# Mutating a helical minibinder against Mu-like prophage protein gp16

How does a small binder cover a nonpolar patch that has acidic side chains around it? This site on Mu-like prophage protein gp16 from Rhodobacterales posed that problem. Its largely helical surface mixed leucine, isoleucine, two aromatic rings and some very small residues with glutamates and an aspartate, whose charges are costly to take out of water.

Target sequence: MSLTKPQYAVMAIARKKLGMSDDEYRSALTLIADVTSTTELDQEGFEAMMGYFEWRGFVPEKAKGPNYGKRPGMASFAQLELIRTLWSEYTDRKGDEASLTKWLERTFKITSPRFLTMTDARKAITALKAMKSRAA

Starting binder, 66 residues: MSKKEEFIKEAYDFLKSIPYSGLRLYFMRLLERVAKNDDDDSDDYKKLKKDFNEFRKEYLEKLKKQ

Folding the sequences together gives this model.
């Protein structure tokens, strides 16, 4: 079975972060997974390649919440992840997606982080940094 | 048994004794690849030996802290 789109994306990110040339990458595929291209990988081969990347120093970041995809004018996934990180820090890791949603509802009158605009995301980041600084 | 064959057997036995992970699978596959190569002094074998010894040392040190 072929890899999913997120799995292909992680492979590409790892190659970039580790600075792997095409030759180095293809050699790794052959050596570790006995394939000649990424599209030939199965799930077990993907896991082995991820082990290799980890050995090389690549640690993929775990998402803190949902990725709603590309939506013009709305908060990017990167903005949402930063907001989630700041919320976790502000709440001493006790806050979660539900508590963040309630804060966003009160502050920006939206029912879900899905509806946070790009402009309001910048405001949320600024506010959370100030709140975190005062709680320190 | 050659020194390479002894190393590969010992490394494989160690890997089978630890929990499943991507790192375990990576080293398992690398050992299999090197085992098929007849060159006892290949650069791939030398690198694998160095990396595996480092991995084993780090893993055992992590266990001591538990």
């Amino acid at each position: 079975m072929s890899l999913t789109k997120p799995q292909y994306a992680v492979m590409a990110i790892a190659r970039k972060k580790l600075g792997m040339s095409d030759d180095e990458y293809r050699s790794a595929l052959t050596l570790i997974a006995d394939v000649t291209s990424t599209t030939e990988l199965d799930q077990e081969g993907f896991e082995a390649m991820m082990g290799y990347f980890e050995w090389r120093g690549f640690v993929p970041e775990k998402a803190k919440g949902p990725n709603y995809g590309k939506r013009p004018g709305m908060a990017s996934f990167a903005q949402l992840e930063l907001i989630r990180t700041l919320w976790s820090e502000y709440t001493d890791r006790k806050g979660d997606e539900a508590s963040l949603t309630k804060w966003l509802e009160r502050t920006f009158k939206i029912t879900s982080p899905r509806f946070l605009t790009m402009t309001d995301a910048r405001k949320a980041i600024t506010a959370l940094k100030a709140m975190k600084s005062r709680a320190a | 048994m050659s020194k390479k064959e002894e190393f590969i057997k010992e490394a494989y036995d160690f890997l089978k004794s630890i929990p499943y992970s991507g790192l375990r699978l990576y080293f398992m596959r690398l050992l299999e690849r090197v085992a098929k190569n007849d060159d006892d002094d290949s650069d791939d074998y030398k690198k694998l030996k160095k990396d595996f010894n480092e991995f084993r040392k780090e893993y055992l040190e992590k266990l001591k802290k538990q």

All structures and mutation effects here were inferred from a structure prediction model, and none was measured. Each variant was built from and compared with the best design so far, called the parent. Mutations always refer to the binder, and target residues are labelled as such.

## The arginines of helix 2

The first variant was F27R/R33Y, both in binder helix 2. Phe27 had rested against target Trp55, while Arg33 had touched target Leu31 and formed a salt bridge with target Asp34. Predicted affinity fell sharply, and the binder could not be placed with confidence. Putting a charge where two aromatic rings had met may have been costly, but the loss of Arg33 could also have contributed.

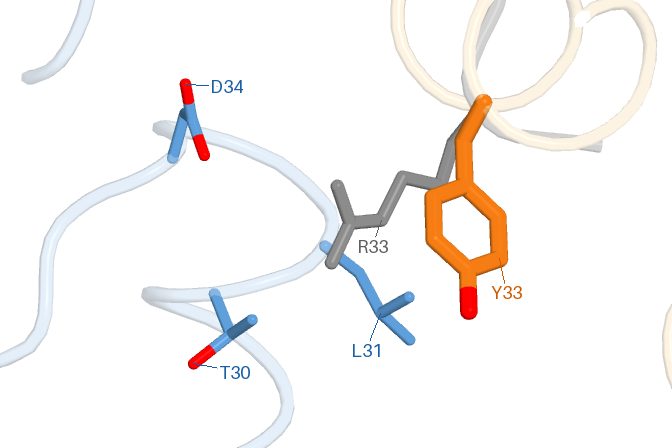
R33Y beside target Thr30, Leu31 and Asp34, with the old side chain gray, the new one orange and target residues blue. Only one of the repeated predictions is pictured each time, with dashes for its possible hydrogen bonds; some don't hold up in repeat predictions, and the text doesn't count them.

R29P replaced an arginine that hydrogen-bonded to the backbone of target Ile32 and paired with the charge of target Glu44. This variant ranked far lower and gave no reliable complex. Proline can make neither interaction and lacks the backbone NH that a helix uses, so it probably harmed both the contacts and helix 2 itself.

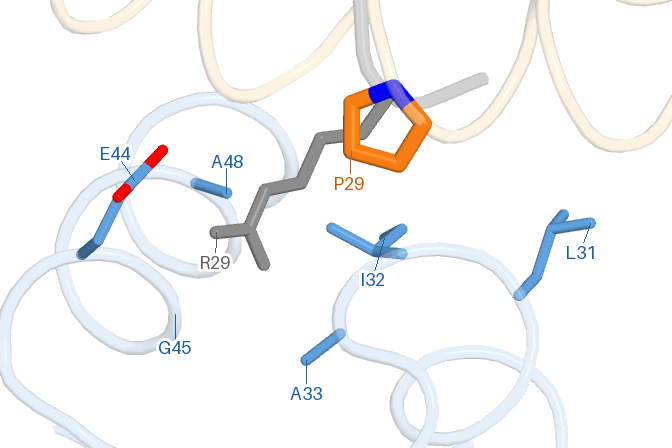
R29P laid onto the parent's pose, with target Leu31, Ile32, Glu44 and Ala48.

R29L/E58R removed the same arginine and changed Glu58 in helix 3, which only grazed target Trp55. It was predicted to bind worse. Leu29 scarcely reached target Ile32 and Ala48, and binder Arg33 lost its salt bridge to target Asp34, although Arg58 now lay against the tryptophan. The missing polar contacts were a plausible cause, but neither mutation was tested alone.

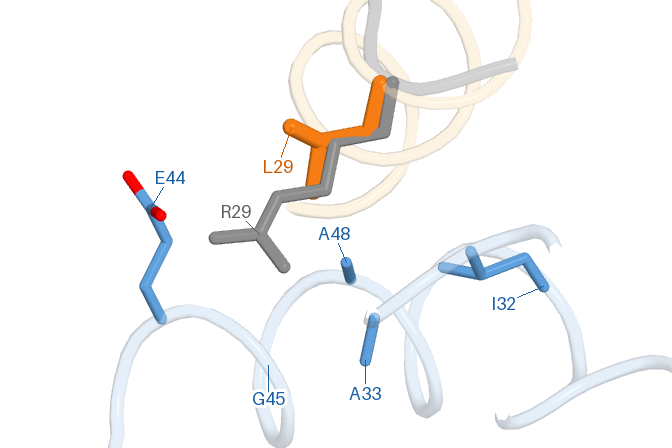
R29L near target Ile32, Glu44 and Ala48.

## Target Trp55 and the acidic edge at Glu47

I8V/D51M shortened Ile8 in helix 1, which had no consistent target contact, and replaced Asp51 in helix 3, which touched target Trp55 and hydrogen-bonded to it. The predicted effect was positive, and this variant became the parent. Met51 lay against the tryptophan without the hydrogen bond, and Val8 stayed out of the interface. Methionine generally suits an aromatic surface, but an indirect effect of Val8 on the fold was also possible.

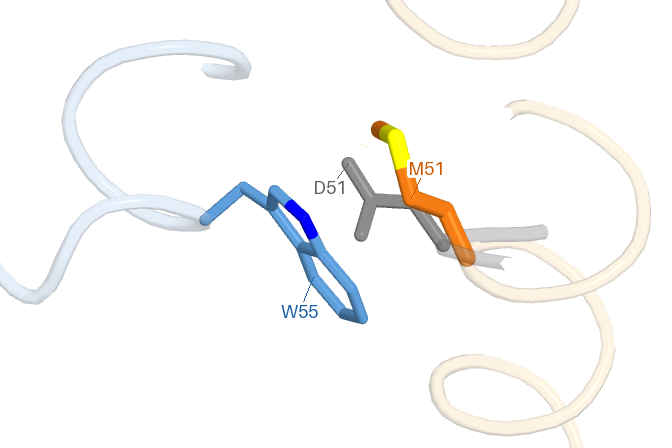
D51M beside target Trp55.

Y20R changed a loop tyrosine that leaned on target Glu47 and donated a hydrogen bond to it. Predicted affinity increased, so Arg20 was carried forward. It formed a salt bridge with the same glutamate, suggesting that a full positive charge suited this acidic edge better than a neutral hydroxyl.

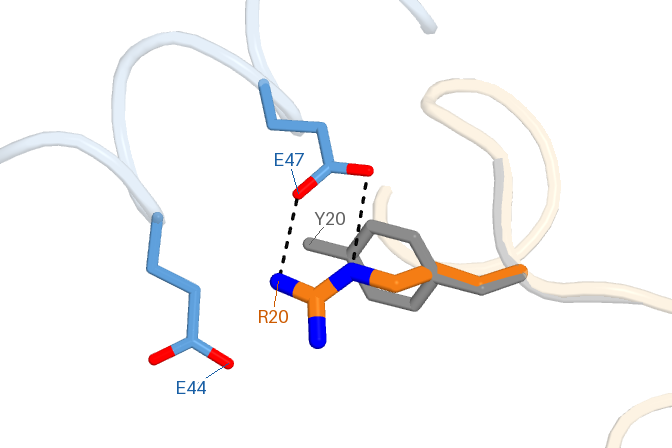
Y20R with target Glu44 and Glu47, the old binder laid onto the new pose.

In L25P/F55Q, the mutated residues were Leu25 in helix 2, which covered target Glu44, Glu47 and Ala48, and Phe55 in helix 3, which met target Trp55. The pair ranked far below the parent, with no dependable binding arrangement. A proline disturbing helix 2 seemed the likeliest cause, though losing the aromatic ring may have added to it.

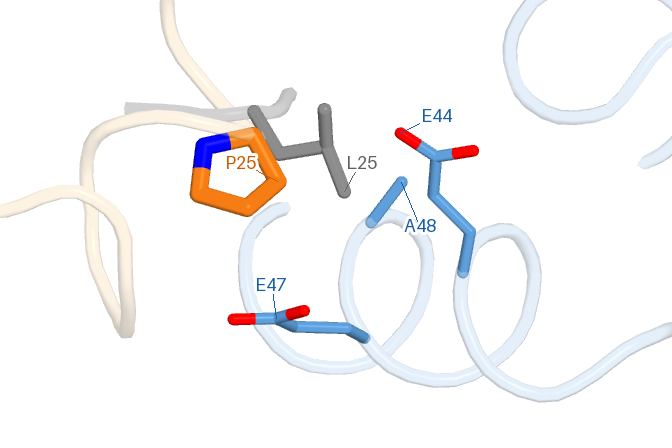
L25P laid onto the parent's pose, with target Glu44, Glu47 and Ala48.

L25E/E58Q put a charge in place of that same leucine and neutralized Glu58, at the fringe of target Trp55. The variant was predicted to bind better and became the new parent. Glu25 still contacted target Glu47 and Ala48, and Gln58 remained marginal. These contacts did not explain the gain, since Glu25 brought a negative charge close to that of target Glu47. Either mutation could have been responsible.

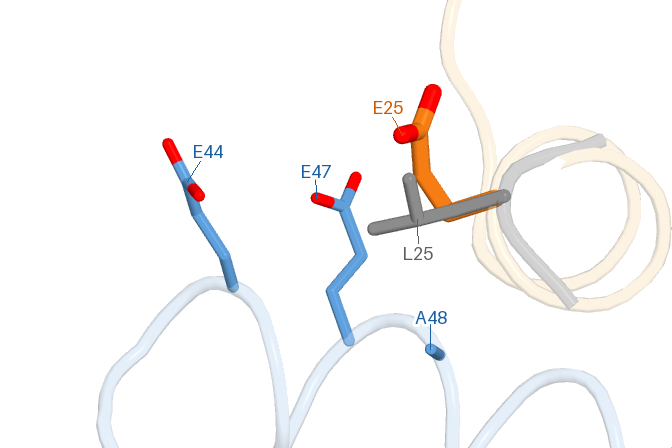
L25E next to target Glu44, Glu47 and Ala48.

## The backbone around target Leu31 and Ile32

R33Q altered an arginine that, in this parent, touched target Leu31 and hydrogen-bonded to the backbone of target Thr30 and Leu31. Predicted affinity was essentially unchanged, and the parent was kept. Gln33 held the leucine contact without the hydrogen bonds, so those bonds probably added little.

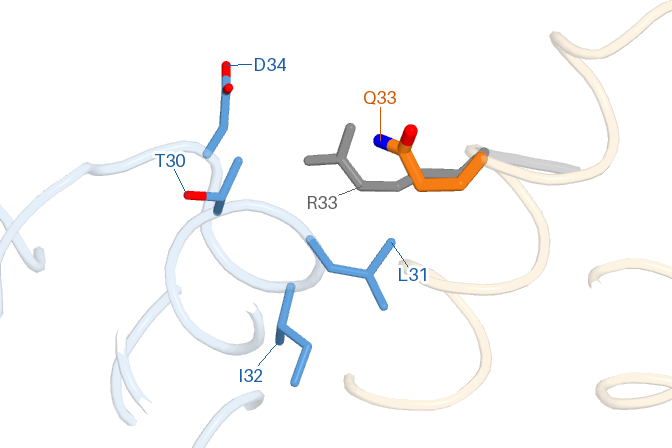
R33Q with target Thr30, Leu31, Ile32 and Asp34.

R20K/R29G changed both Arg20, the salt-bridge partner of target Glu47, and Arg29, which still bonded to the backbone of target Ile32 and now rested on target Ala48. The predicted effect was strongly negative, and the binder's position became uncertain. Lysine preserves the charge, whereas glycine removes the side chain and destabilizes helices. That made R29G the stronger suspect, consistent with the earlier substitutions there, without clearing R20K.

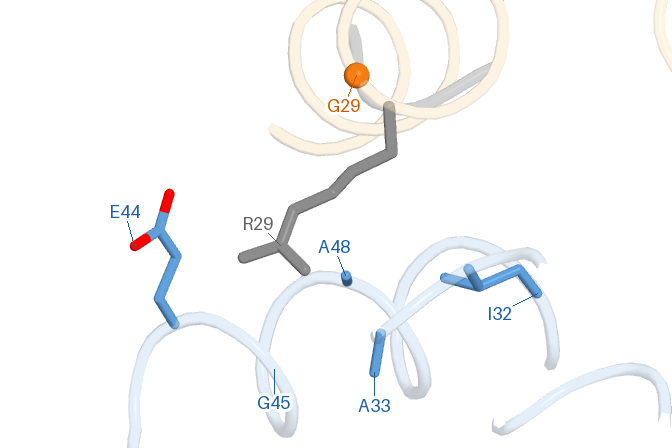
R29G near target Ile32, Glu44 and Ala48.

## The nonpolar center and its margins

M51D restored the original aspartate where methionine lay against target Trp55. It ranked about level with the parent, which kept Met51. Asp51 touched the ring and regained its hydrogen bond, so either side chain appeared to serve. The earlier gain from I8V/D51M may therefore have come from Val8, although the intervening mutations could have changed what position 51 contributed.

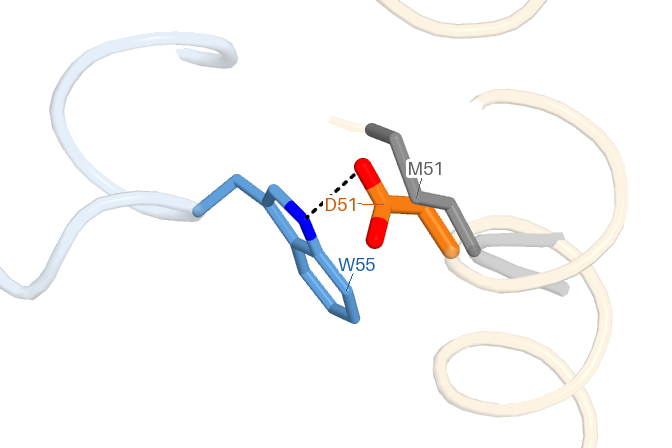
M51D beside target Trp55.

L23V/Y26V shortened two helix 2 residues. Leu23 had covered target Gly51, Glu54 and Trp55, and Tyr26 had spanned target Ile32, Gly51, Tyr52 and Trp55. Predicted affinity dropped steeply, and no trustworthy complex emerged. Having no side chain, target Gly51 leaves room for large binder residues. The valines were probably too short to fill it, and their branching near the backbone also suits helices poorly.

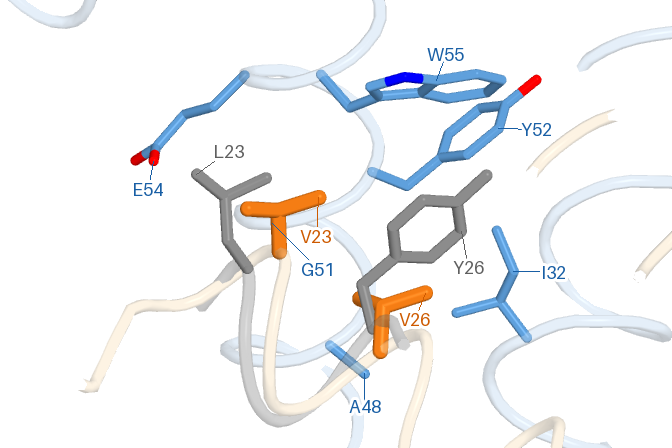
L23V/Y26V with target Ile32, Gly51, Tyr52, Glu54 and Trp55.

F55Y added a hydroxyl to the binder ring that met target Trp55. The predicted effect was neutral, and the mutation was not retained. Binder Tyr55 made the same contact, suggesting that the hydroxyl was accommodated but offered nothing extra.

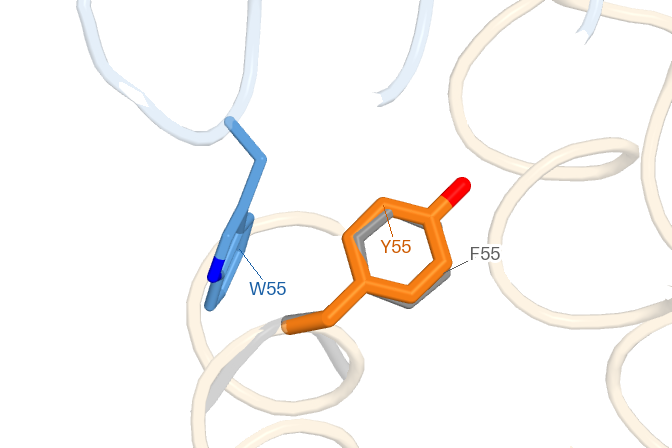
Binder mutation F55Y beside target Trp55.

L30M/M51D exchanged Leu30, which sat on target Leu31, along with Met51 on target Trp55. Predicted binding stayed about the same, and the parent stood. Met30 kept the leucine contact, and Asp51 again hydrogen-bonded to the tryptophan. Since M51D alone had been neutral, methionine seemed an adequate nonpolar substitute at position 30.

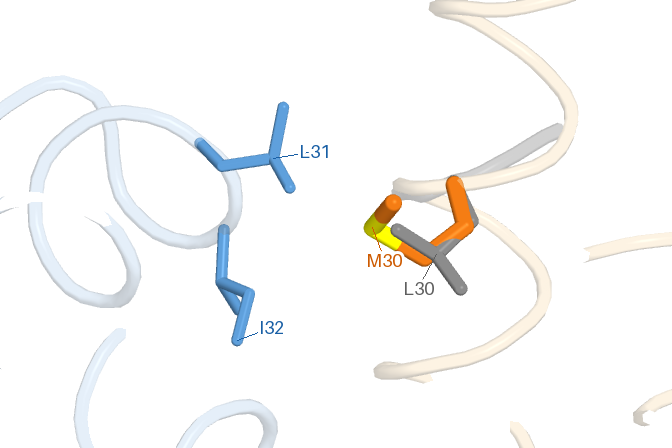
L30M with target Leu31 and Ile32.

L23E/R33H replaced the leucine over target Gly51, Glu54 and Trp55, plus the arginine bonded to the backbone of target Thr30 and Leu31. This variant was predicted to bind much worse. Glu23 still reached target Gly51 but lost the tryptophan and sat near the like charge of target Glu54, while His33 kept only the contact with target Leu31. R33Q had given up the same hydrogen bonds without penalty, which pointed to L23E as the likelier cause.

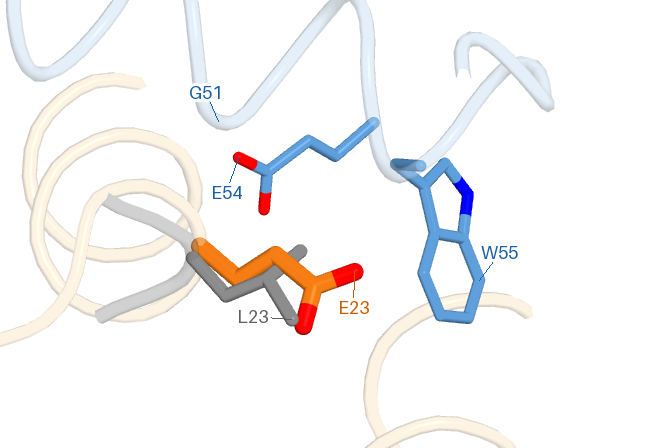
L23E with target Gly51, Glu54 and Trp55, the old binder laid onto the new pose.

L23S/R29E put a small polar residue in place of that leucine and reversed the charge of Arg29, the partner of the target Ile32 backbone. It ranked far lower, leaving no reliable contacts to inspect. Serine would cover less nonpolar surface, and glutamate cannot donate a hydrogen bond to a backbone carbonyl and might repel target Glu44. Either change could have accounted for the loss.

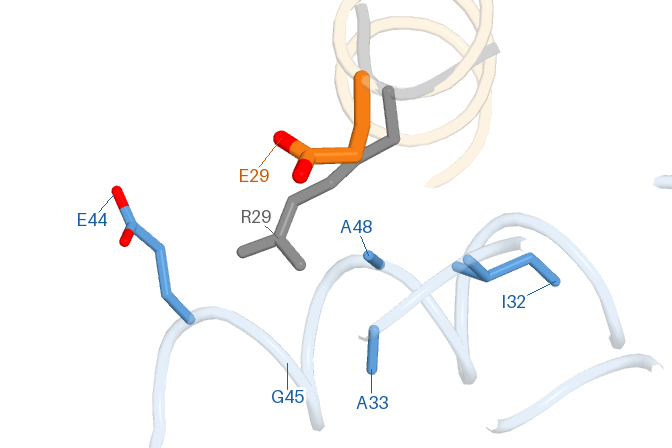
R29E near target Ile32, Glu44 and Ala48.

G22V/Q58P changed two residues that only brushed the target: Gly22 in helix 2, near target Glu47, Ala48 and Gly51, and Gln58, near target Trp55. Predicted affinity decreased. Val22 pressed against target Glu47, Met50, Gly51 and Glu54, while Pro58 made no consistent contact. The valine may have crowded a close approach between helices, or the proline may have disturbed helix 3.

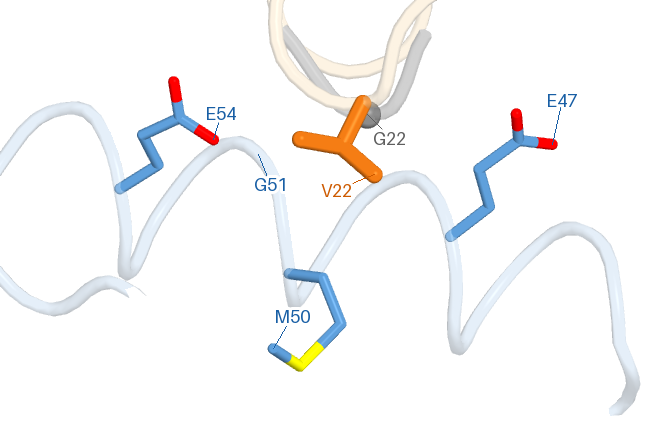
G22V with target Glu47, Met50, Gly51 and Glu54.

Y26K/R29L replaced the tyrosine spanning target Ile32, Gly51, Tyr52 and Trp55, together with the arginine on target Ile32 and Ala48. A large decrease in predicted affinity followed, and the binding mode was unresolved. R29L had appeared earlier in a variant with a smaller loss, so a charged lysine at this largely nonpolar spot probably did further harm, though the two backgrounds differed.

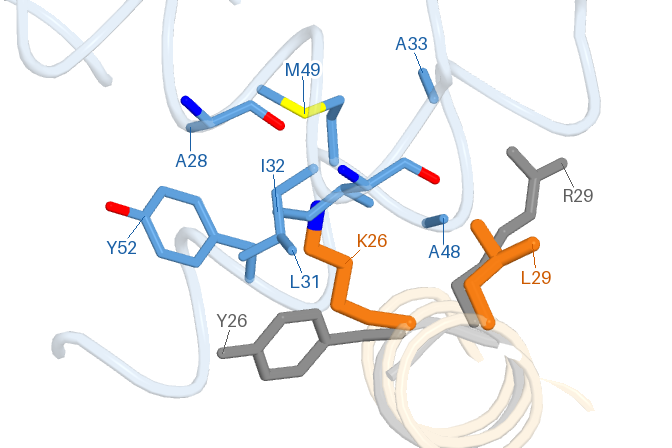
Y26K/R29L laid onto the parent's pose, with target Leu31, Ile32, Ala48, Met49 and Tyr52.

## The whole interface

The best design was the variant that added L25E/E58Q, carrying I8V/Y20R/L25E/D51M/E58Q in all. It ranked far higher than the starting binder, and its interface was predicted with confidence.

Final sequence: MSKKEEFVKEAYDFLKSIPRSGLREYFMRLLERVAKNDDDDSDDYKKLKKMFNEFRKQYLEKLKKQ

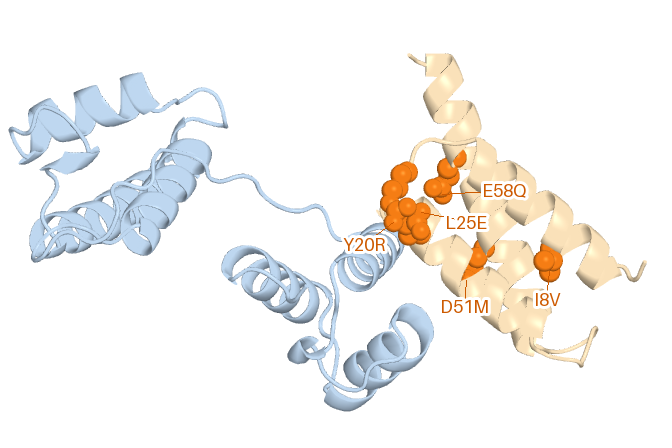
The final complex, with the target pale blue, the binder pale orange and side chains that differ from the start as orange spheres.

The predictions favored a binder helix that laid large nonpolar or aromatic side chains across target Ile32, Gly51, Tyr52 and Trp55. Binder Leu23, Tyr26 and Phe27 filled that role, although each was changed only alongside another mutation. They also favored arginines on either side, with Arg20 pairing with target Glu47 and Arg29 reaching the backbone of target Ile32. Y20R was the only gain traced to a single mutation.

The surrounding binder positions were more permissive. Predicted binding was similar with leucine or methionine at 30, arginine or glutamine at 33, methionine or aspartate at 51, and phenylalanine or tyrosine at 55. Glutamate was accepted at 25 alongside Gln58, so a nearby like charge was not always a liability.

The predictions disfavored variants that put proline in a helix, replaced Arg29, shrank the residues at 23 and 26, or introduced a charge at 23, 26 or 27. What they favored overall was an unbroken helix 2 with a bulky, uncharged center and an arginine on each flank.